The target was the HPr family phosphocarrier protein from Neobacillus.

Target sequence: MMQQTVELNNMDVLGLKPITQLVQEASRFHSEISLTHKGRKVNLKSLLGVTTLMLGNKQKVTIETSGQDEKEALEHLLKKLESFS

Starting minibinder sequence: HPPSPATRERILRMLIHLVEHEPHAMLRLHTAYRRARAAGLSDEETKAELRKVASPGIADFFHDVFSALTEEQQQEFQRAIERALQ

Predicted starting complex, target first:
């Protein structure tokens, strides 16, 4: 199991573009992947789940990956989040 | 204050996008919401009904964003579900 906390930029849940892209990227990995914000944890492979977090700029979230590709998954998702700036 | 018309429109687009990706989950939530409102249930009672078909976070989220829509926007959402399930 691996995890990292990051600060979000250009994350507008009502526009859906960044969230849809993030969910699509997460879905490519075998690992279980969760996103936590303010103590609420959701499956990062679930568009509905992530949308309920109502994410926005300057918010801190924690990504957790657990499985056979957990390191690759975390690294790719962190790069994806950085690309939203 | 109630959300602005622009915010309501963005909420509607968000909900329609969710229908396109998770139509059965959105149908279950919408059906439970409509039945609760037709029965005259309060906001809290409606959330309790939604929690029977979704996790508490999803149920509360759906209630809060869907109840902010106008009646016309709620009808547009219903048509989106109908299209997605055909």
């Amino acid at each position: 199991m691996m995890q990292q906390t990051v600060e979000l930029n250009n994350m507008d849940v009502l526009g859906l573009k960044p969230i849809t892209q993030l969910v699509q990227e997460a879905s490519r990995f075998h690992s279980e992947i969760s996103l936590t914000h303010k103590g609420r944890k959701v499956n990062l492979k679930s568009l509905l789940g992530v949308t309920t977090l109502m994410l926005g700029n300057k918010q801190k979230v924690t990504i957790e990956t657990s499985g056979q590709d957990e390191k690759e998954a975390l690294e790719h998702l962190l790069k994806k989040l950085e690309s939203f700036s | 204050h109630p959300p602005s018309p622009a915010t309501r429109e963005r909420i509607l687009r968000m909900l329609i996008h969710l229908v396109e990706h998770e139509p059965h989950a959105m149908l279950r939530l919408h059906t439970a919401y409509r039945r609760a409102r037709a029965a005259g249930l309060s906001d809290e009672e409606t959330k309790a009904e939604l929690r029977k078909v979704a996790s508490p976070g999803i149920a509360d989220f759906f209630h809060d964003v869907f109840s902010a829509l106008t009646e016309e926007q709620q009808q547009e959402f219903q048509r989106a579900i109908e299209r997605a399930l055909q």

The structures and binding effects described here, however plausible, were computed and not measured.

## Variant 1: positions 17, 57 and 61

With the binder changes H17→S, G57→W and F61→S, the first variant was expected to be a weaker binder than the starting design. H17 had rested against target L16 and hydrogen-bonded to target T20, while F61 had covered target T51, T52 and M54. The variant could not be placed reliably, but serine was probably too small to replace either ring, and tryptophan added bulk where glycine had only grazed the target.

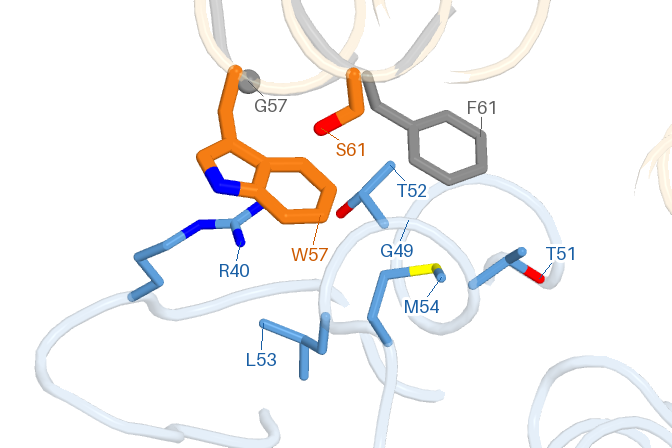
G57→W and F61→S laid onto the earlier pose near target R40, T51, T52 and M54, with old side chains gray, new ones orange and target residues blue. The close-ups each come from a single predicted structure, whose polar contacts are dashed; the text follows the consensus of the predictions, so the two can differ.

## Variant 2: positions 13, 14 and 58

R13→L, M14→W and I58→M were also expected to make a weaker binder than the start. The binder's M14 had lain among target L14, L16 and T51, and its I58 against target L48 and T52. No dependable complex emerged. Since the replacements were all hydrophobic, the difficulty may have been shape, such as a rigid indole in place of a flexible methionine.

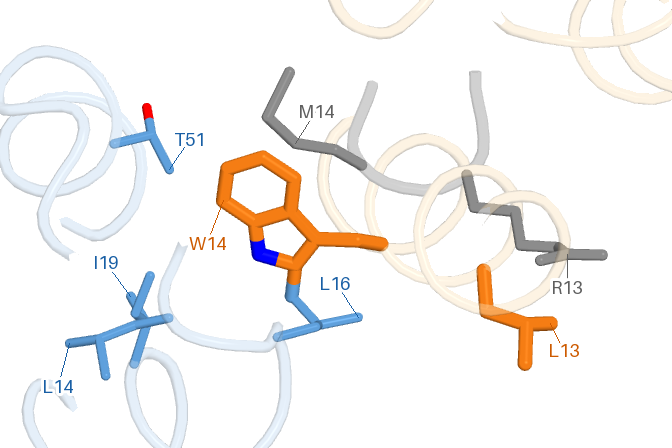
M14→W and R13→L beside target L14, L16, I19 and T51.

## Variant 3: positions 17, 25, 39 and 54

The combination of H17→Y, A25→E, A39→Q and A54→D was expected to be a much stronger binder, and it became the best design so far. Y17 kept the contact with target L16 and the hydrogen bond to T20, and its longer ring system also reached target K17. E25 lay against target L48, which alanine had scarcely reached, whereas Q39 and D54 made no lasting contact.

Elsewhere, binder E22 gained target L47 and I58 gained target G49. The salt bridge from R10 to target D12 disappeared, as did M14's contact with target L14 and E22's hydrogen bond to the target L48 backbone. Broader packing plausibly outweighed these losses, though no single change could be credited.

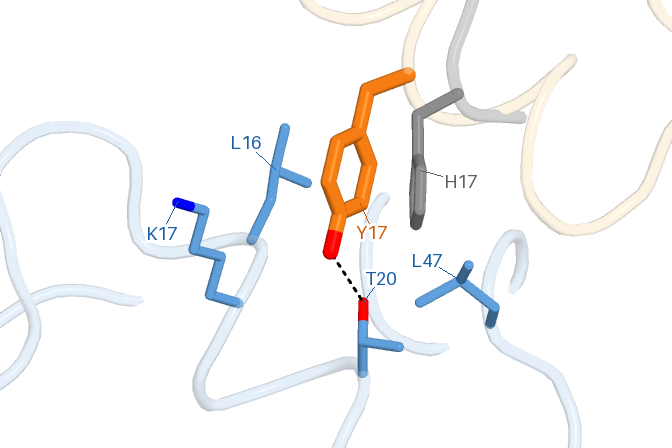
H17→Y with target L16, K17, T20 and L47.

## Variant 4: positions 10, 13, 21 and 22

A much weaker binder than the best design so far was expected from R10→Y, R13→H, H21→S and E22→Q. Neither arginine had held a steady contact, but H21 had leaned on target L47, and E22 on target L47 and L48. The new binding geometry was uncertain, so poorer coverage of these leucines remained only a possible cause.

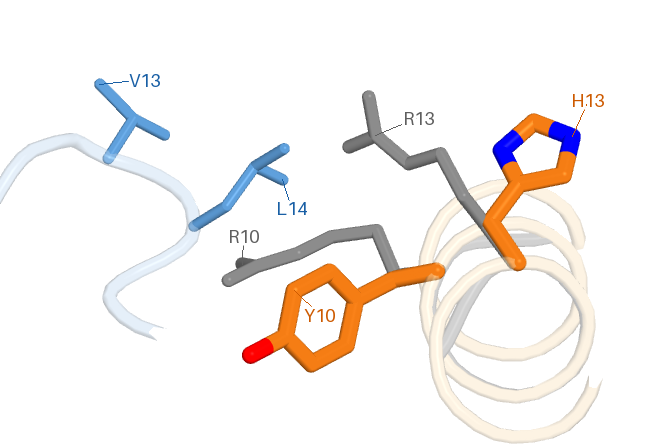
R10→Y and R13→H laid onto the earlier pose near target V13 and L14.

## Variant 5: positions 13, 17, 57 and 58

This variant carried R13→I, Y17→I, G57→K and I58→Q, and was expected to be a far weaker binder. I17 still met target L16 but lost target K17 and, having no polar group, the hydrogen bond to T20. K57 brought a positive charge close to target R40, probably a repulsive pairing. Q58 retained its packing and hydrogen-bonded to the target G49 backbone. E22 also gained backbone hydrogen bonds, but it and M26 stopped packing against target L48. The added hydrogen bonds apparently did not compensate.

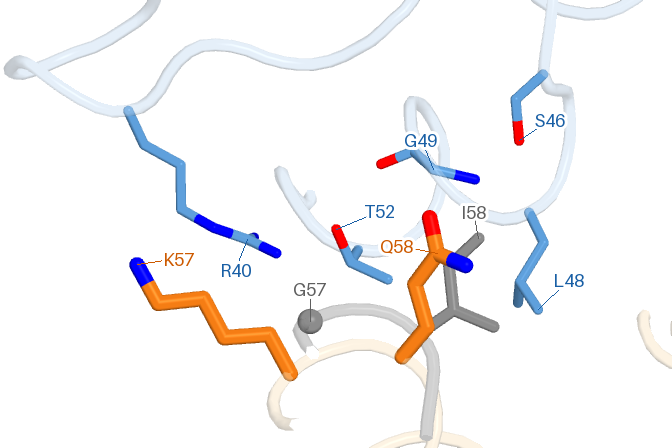
I58→Q and G57→K with target R40, L48, G49 and T52.

## Variant 6: positions 10, 17, 29 and 58

Together, R10→I, Y17→H, L29→V and I58→V were expected to give a weaker binder. Histidine preserved the interactions with target L16 and T20 but fell short of K17, and V58 kept target L48 while losing G49. Binder L18 left target L48, H21 shifted from target L47 to T20, and F62 picked up target L48 and T51. The shorter side chains may have filled the interface less completely.

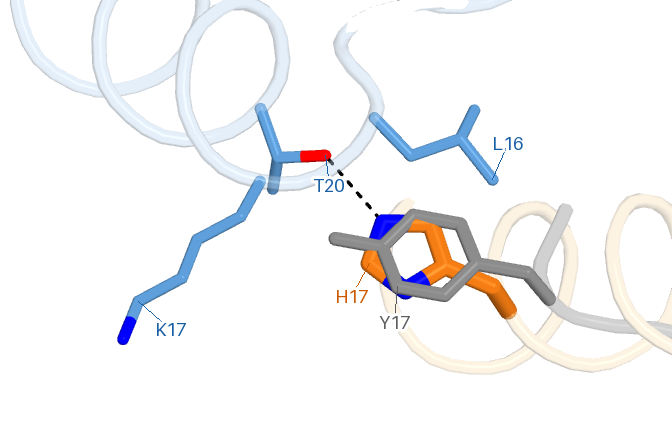
Y17→H beside target L16, K17 and T20.

## Variant 7: positions 17, 27 and 54

After Y17→H, L27→R and D54→A, the design was expected to be a much weaker binder. Of the residues replaced, only Y17 had steadily engaged the target, which made its loss the natural suspect. The variant had no trustworthy placement, however, and the old contacts did not explain the size of the decline.

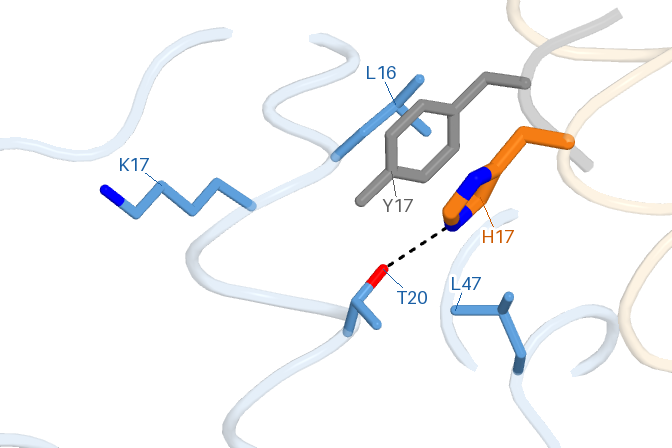
Y17→H with target L16, K17, T20 and L47.

## Variant 8: positions 17, 25, 27 and 65

Y17→H, E25→A, L27→K and V65→Q yielded what was expected to be a weaker binder. H17 again missed target K17, and A25 only brushed target L48. E22 traded its packing on target L47 for a backbone hydrogen bond, while R10 reached target L14 and L18 reached target T51. The result was consistent with a benefit from the longer side chains at 17 and 25, without separating them.

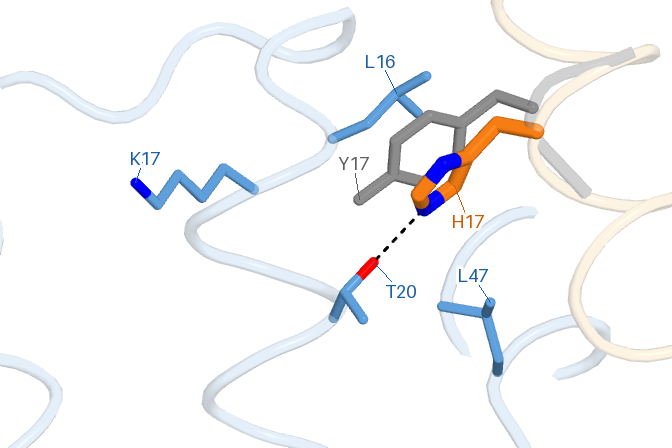
Y17→H near target L16, K17, T20 and L47.

## Variant 9: positions 18, 22, 26 and 57

The changes L18→Q, E22→M, M26→W and G57→L were expected to produce a far weaker binder. L18, E22 and M26 had all gathered around target L48. In the variant the binder sat differently: Q18 and W26 met target L16, M22 had no stable partner, and L57 lay against target T20, Q24 and L47. A polar amide and a bulky indole may have spoiled the pocket that had received L48.

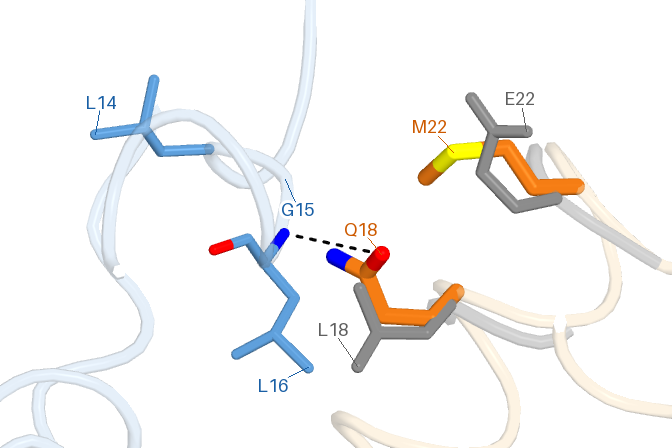
L18→Q and E22→M near target L14, G15 and L16, with the old binder laid onto the new pose.

## Variant 10: positions 13, 14, 22 and 61

With R13→M, M14→L, E22→I and F61→S, a much weaker binder was expected. The changes affected M14's contact with target L16, E22's with target L47 and L48, and F61's with target T51, T52 and M54. No reliable arrangement was found. As in variant 1, serine probably left bare the threonine methyl groups and methionine that a phenyl ring could cover.

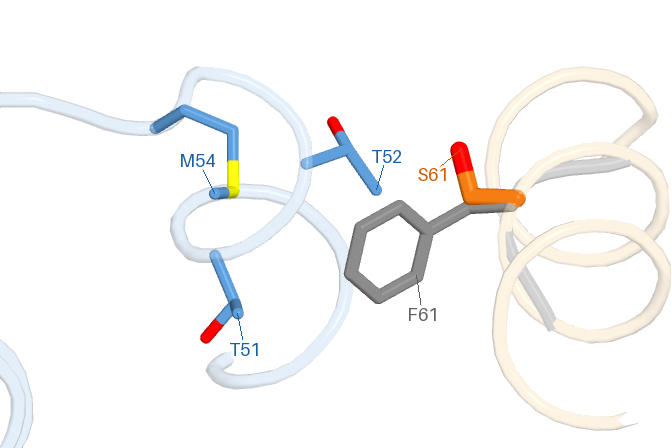
F61→S laid onto the earlier pose beside target T51, T52 and M54.

## Variant 11: positions 13, 18 and 22

The variant bearing R13→W, L18→R and E22→V was expected to be a much weaker binder. Both L18 and E22 had rested on target L47 and L48. Their replacements could not be located with confidence, but burying a charged arginine against leucines would be costly, and valine offered less reach than glutamate.

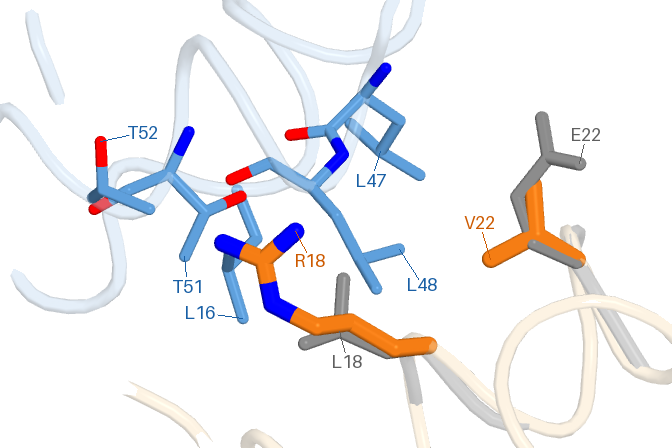
L18→R and E22→V laid onto the earlier pose near target L16, L47, L48 and T51.

## Variant 12: positions 17, 18, 26 and 58

Y17→S, L18→V, M26→I and I58→Q were expected to leave a far weaker binder. Y17 had spanned target L16, K17 and T20, and the other residues had all touched target L48. Shorter or more polar side chains plausibly eroded both patches at once, although no dependable structure confirmed this.

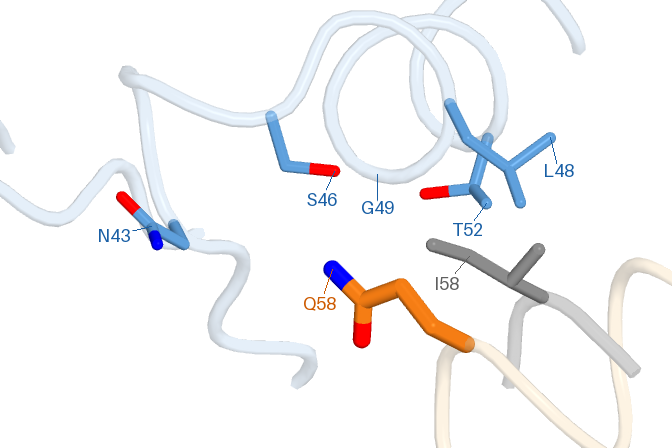
I58→Q with target S46, L48, G49 and T52.

## Variant 13: positions 14, 25, 29 and 61

A much weaker binder was expected when M14→L, E25→Q, L29→I and F61→N were combined. M14 had met target L16, and E25 target L48, which L29 had only skimmed. The sharpest chemical change was at 61, where a small polar amide replaced the ring on target T51, T52 and M54. It was a likely contributor, but the new contacts remained unresolved.

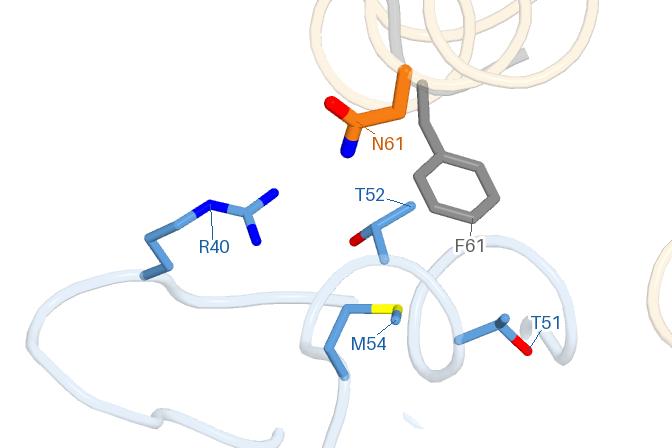
F61→N laid onto the earlier pose near target R40, T51, T52 and M54.

## Variant 14: positions 38, 50 and 74

Carrying A38→R, L50→M and Q74→L, this variant was expected to be a stronger binder, and it replaced variant 3 as the best design so far. The positions lay in the binder's second, third and fifth helices, and none held a steady target contact before or after. Binder F62 gained packing on target L48 while E22 lost it. An indirect adjustment of the helices was conceivable, but the contacts did not explain the gain.

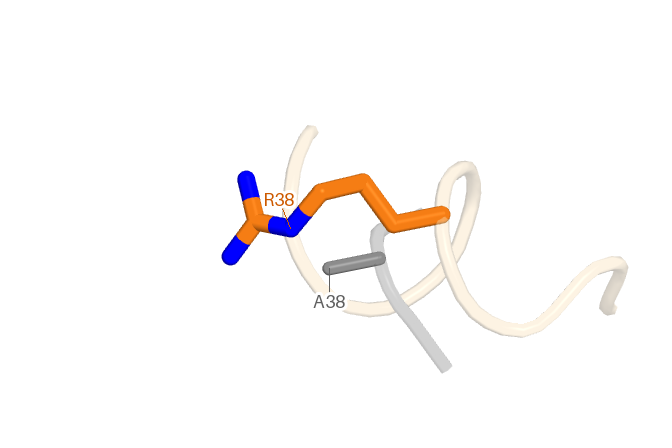
A38→R, with no target residue near enough to be drawn.

## Variant 15: positions 10, 14, 21 and 26

R10→W, M14→L, H21→Q and M26→V were expected to make a much weaker binder than variant 14. W10 settled against target L14 and M54, and the new leucine at binder position 14 met target L16 and T51. Q21 and V26 kept target L47 and L48 respectively, and Y17 added a hydrogen bond to the target L16 backbone. The loss of E25's contact with target L48 hardly accounted for so large a decline; added contacts were a poor guide here.

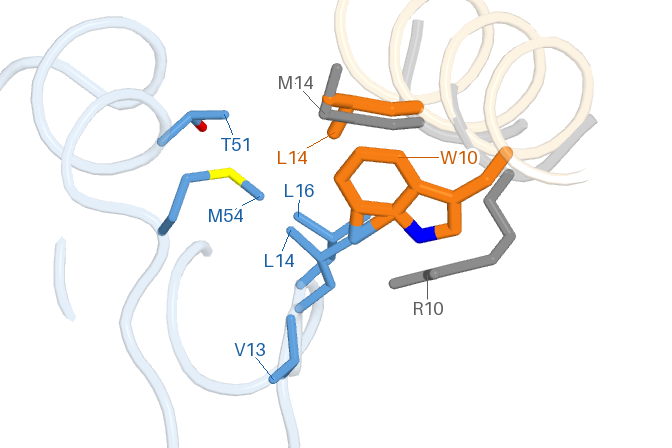
M14→L and R10→W with target L14, L16, T51 and M54.

## Variant 16: positions 21, 31, 48 and 55

With H21→E, T31→S, A48→R and S55→E, the binder was expected to be about equally strong, and the changes were not carried forward. E21 maintained the contact with target L47 and added target T20, while the other positions stayed out of steady contact. The methylene groups of glutamate may have supplied packing comparable to that of the histidine ring.

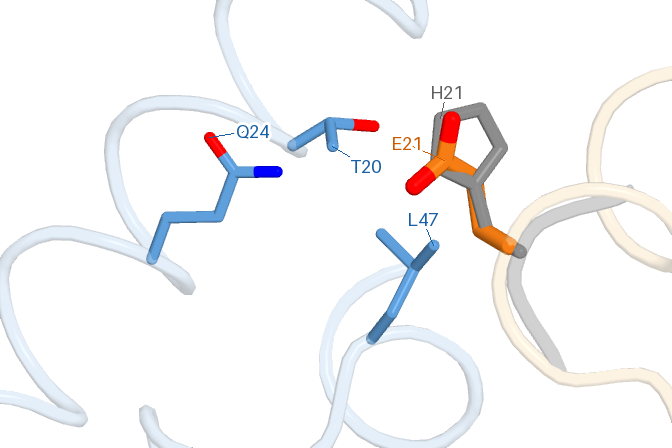
H21→E beside target T20, Q24 and L47.

## Variant 17: positions 10, 57, 58 and 61

The set R10→W, G57→Q, I58→Q and F61→S was expected to give a far weaker binder. R10 and G57 had made only glancing contact, but I58 had lain on target L48 and G49, and F61 on target T51, T52 and M54. No convincing complex was obtained, perhaps because this face of the binder's fourth helix had become too polar.

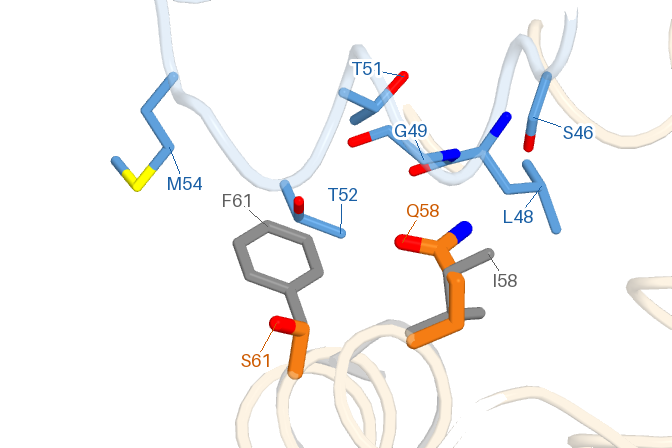
F61→S and I58→Q laid onto the earlier pose near target L48, G49, T51, T52 and M54.

## Variant 18: positions 7, 26, 27 and 65

From T7→E, M26→L, L27→R and V65→K came a variant expected to be a stronger binder, and all four changes were kept. L26 sat against target L48 as methionine had, and E22 regained its contact with that residue. E7, R27 and K65 had no steady target partner. Leucine may have fitted more snugly, and the new charges may have suited solvent-facing positions, but neither effect was isolated.

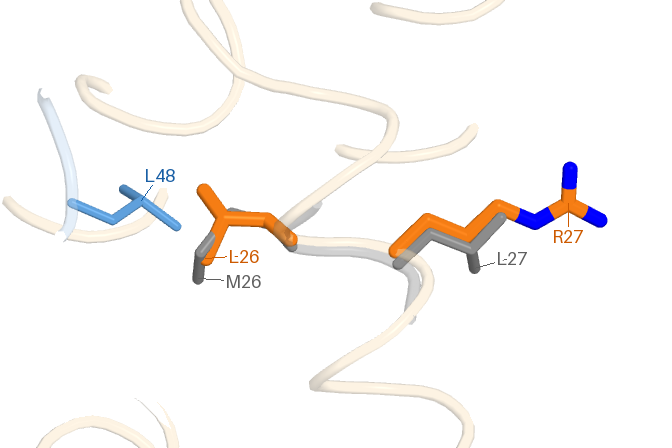
M26→L and L27→R beside target L48.

## The resulting design and the target's preferences

Variant 18 was the best design overall and was expected to be a much stronger binder than the start. It combined the changes of variants 3, 14 and 18.

Final sequence: HPPSPAERERILRMLIYLVEHEPHELRRLHTAYRRARRQGLSDEETKAEMRKVDSPGIADFFHDKFSALTEEQLQEFQRAIERALQ

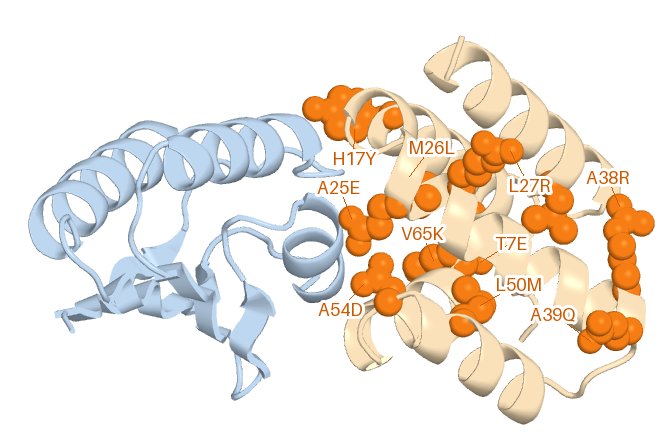
The final complex, with the target pale blue, the binder pale orange and side chains that differ from the start as orange spheres.

The predictions favored a largely nonpolar enclosure for target L48, formed by binder L18, L26, I58 and F62 together with E22 and E25, which presumably used the hydrocarbon portions of their side chains. L18, E22 and H21 also covered target L47, and glutamate appeared acceptable at 21. On one side, the preferred residues were methionine at 14, against target L16, and tyrosine at 17, which spanned target L16 and K17 while hydrogen-bonding to T20. On the other, phenylalanine at 61 covered target T51, T52 and M54.

Every variant that replaced M14, Y17, L18, E22, I58 or F61 was expected to be a weaker binder, although each carried other changes too. With that caution, the predictions argued against smaller residues at 17, polar or charged ones at 18, 58 and 61, and larger ones in place of G57, including a positive charge beside target R40. They favored keeping the close fit around the target's leucines over simply adding hydrogen bonds or bulky rings.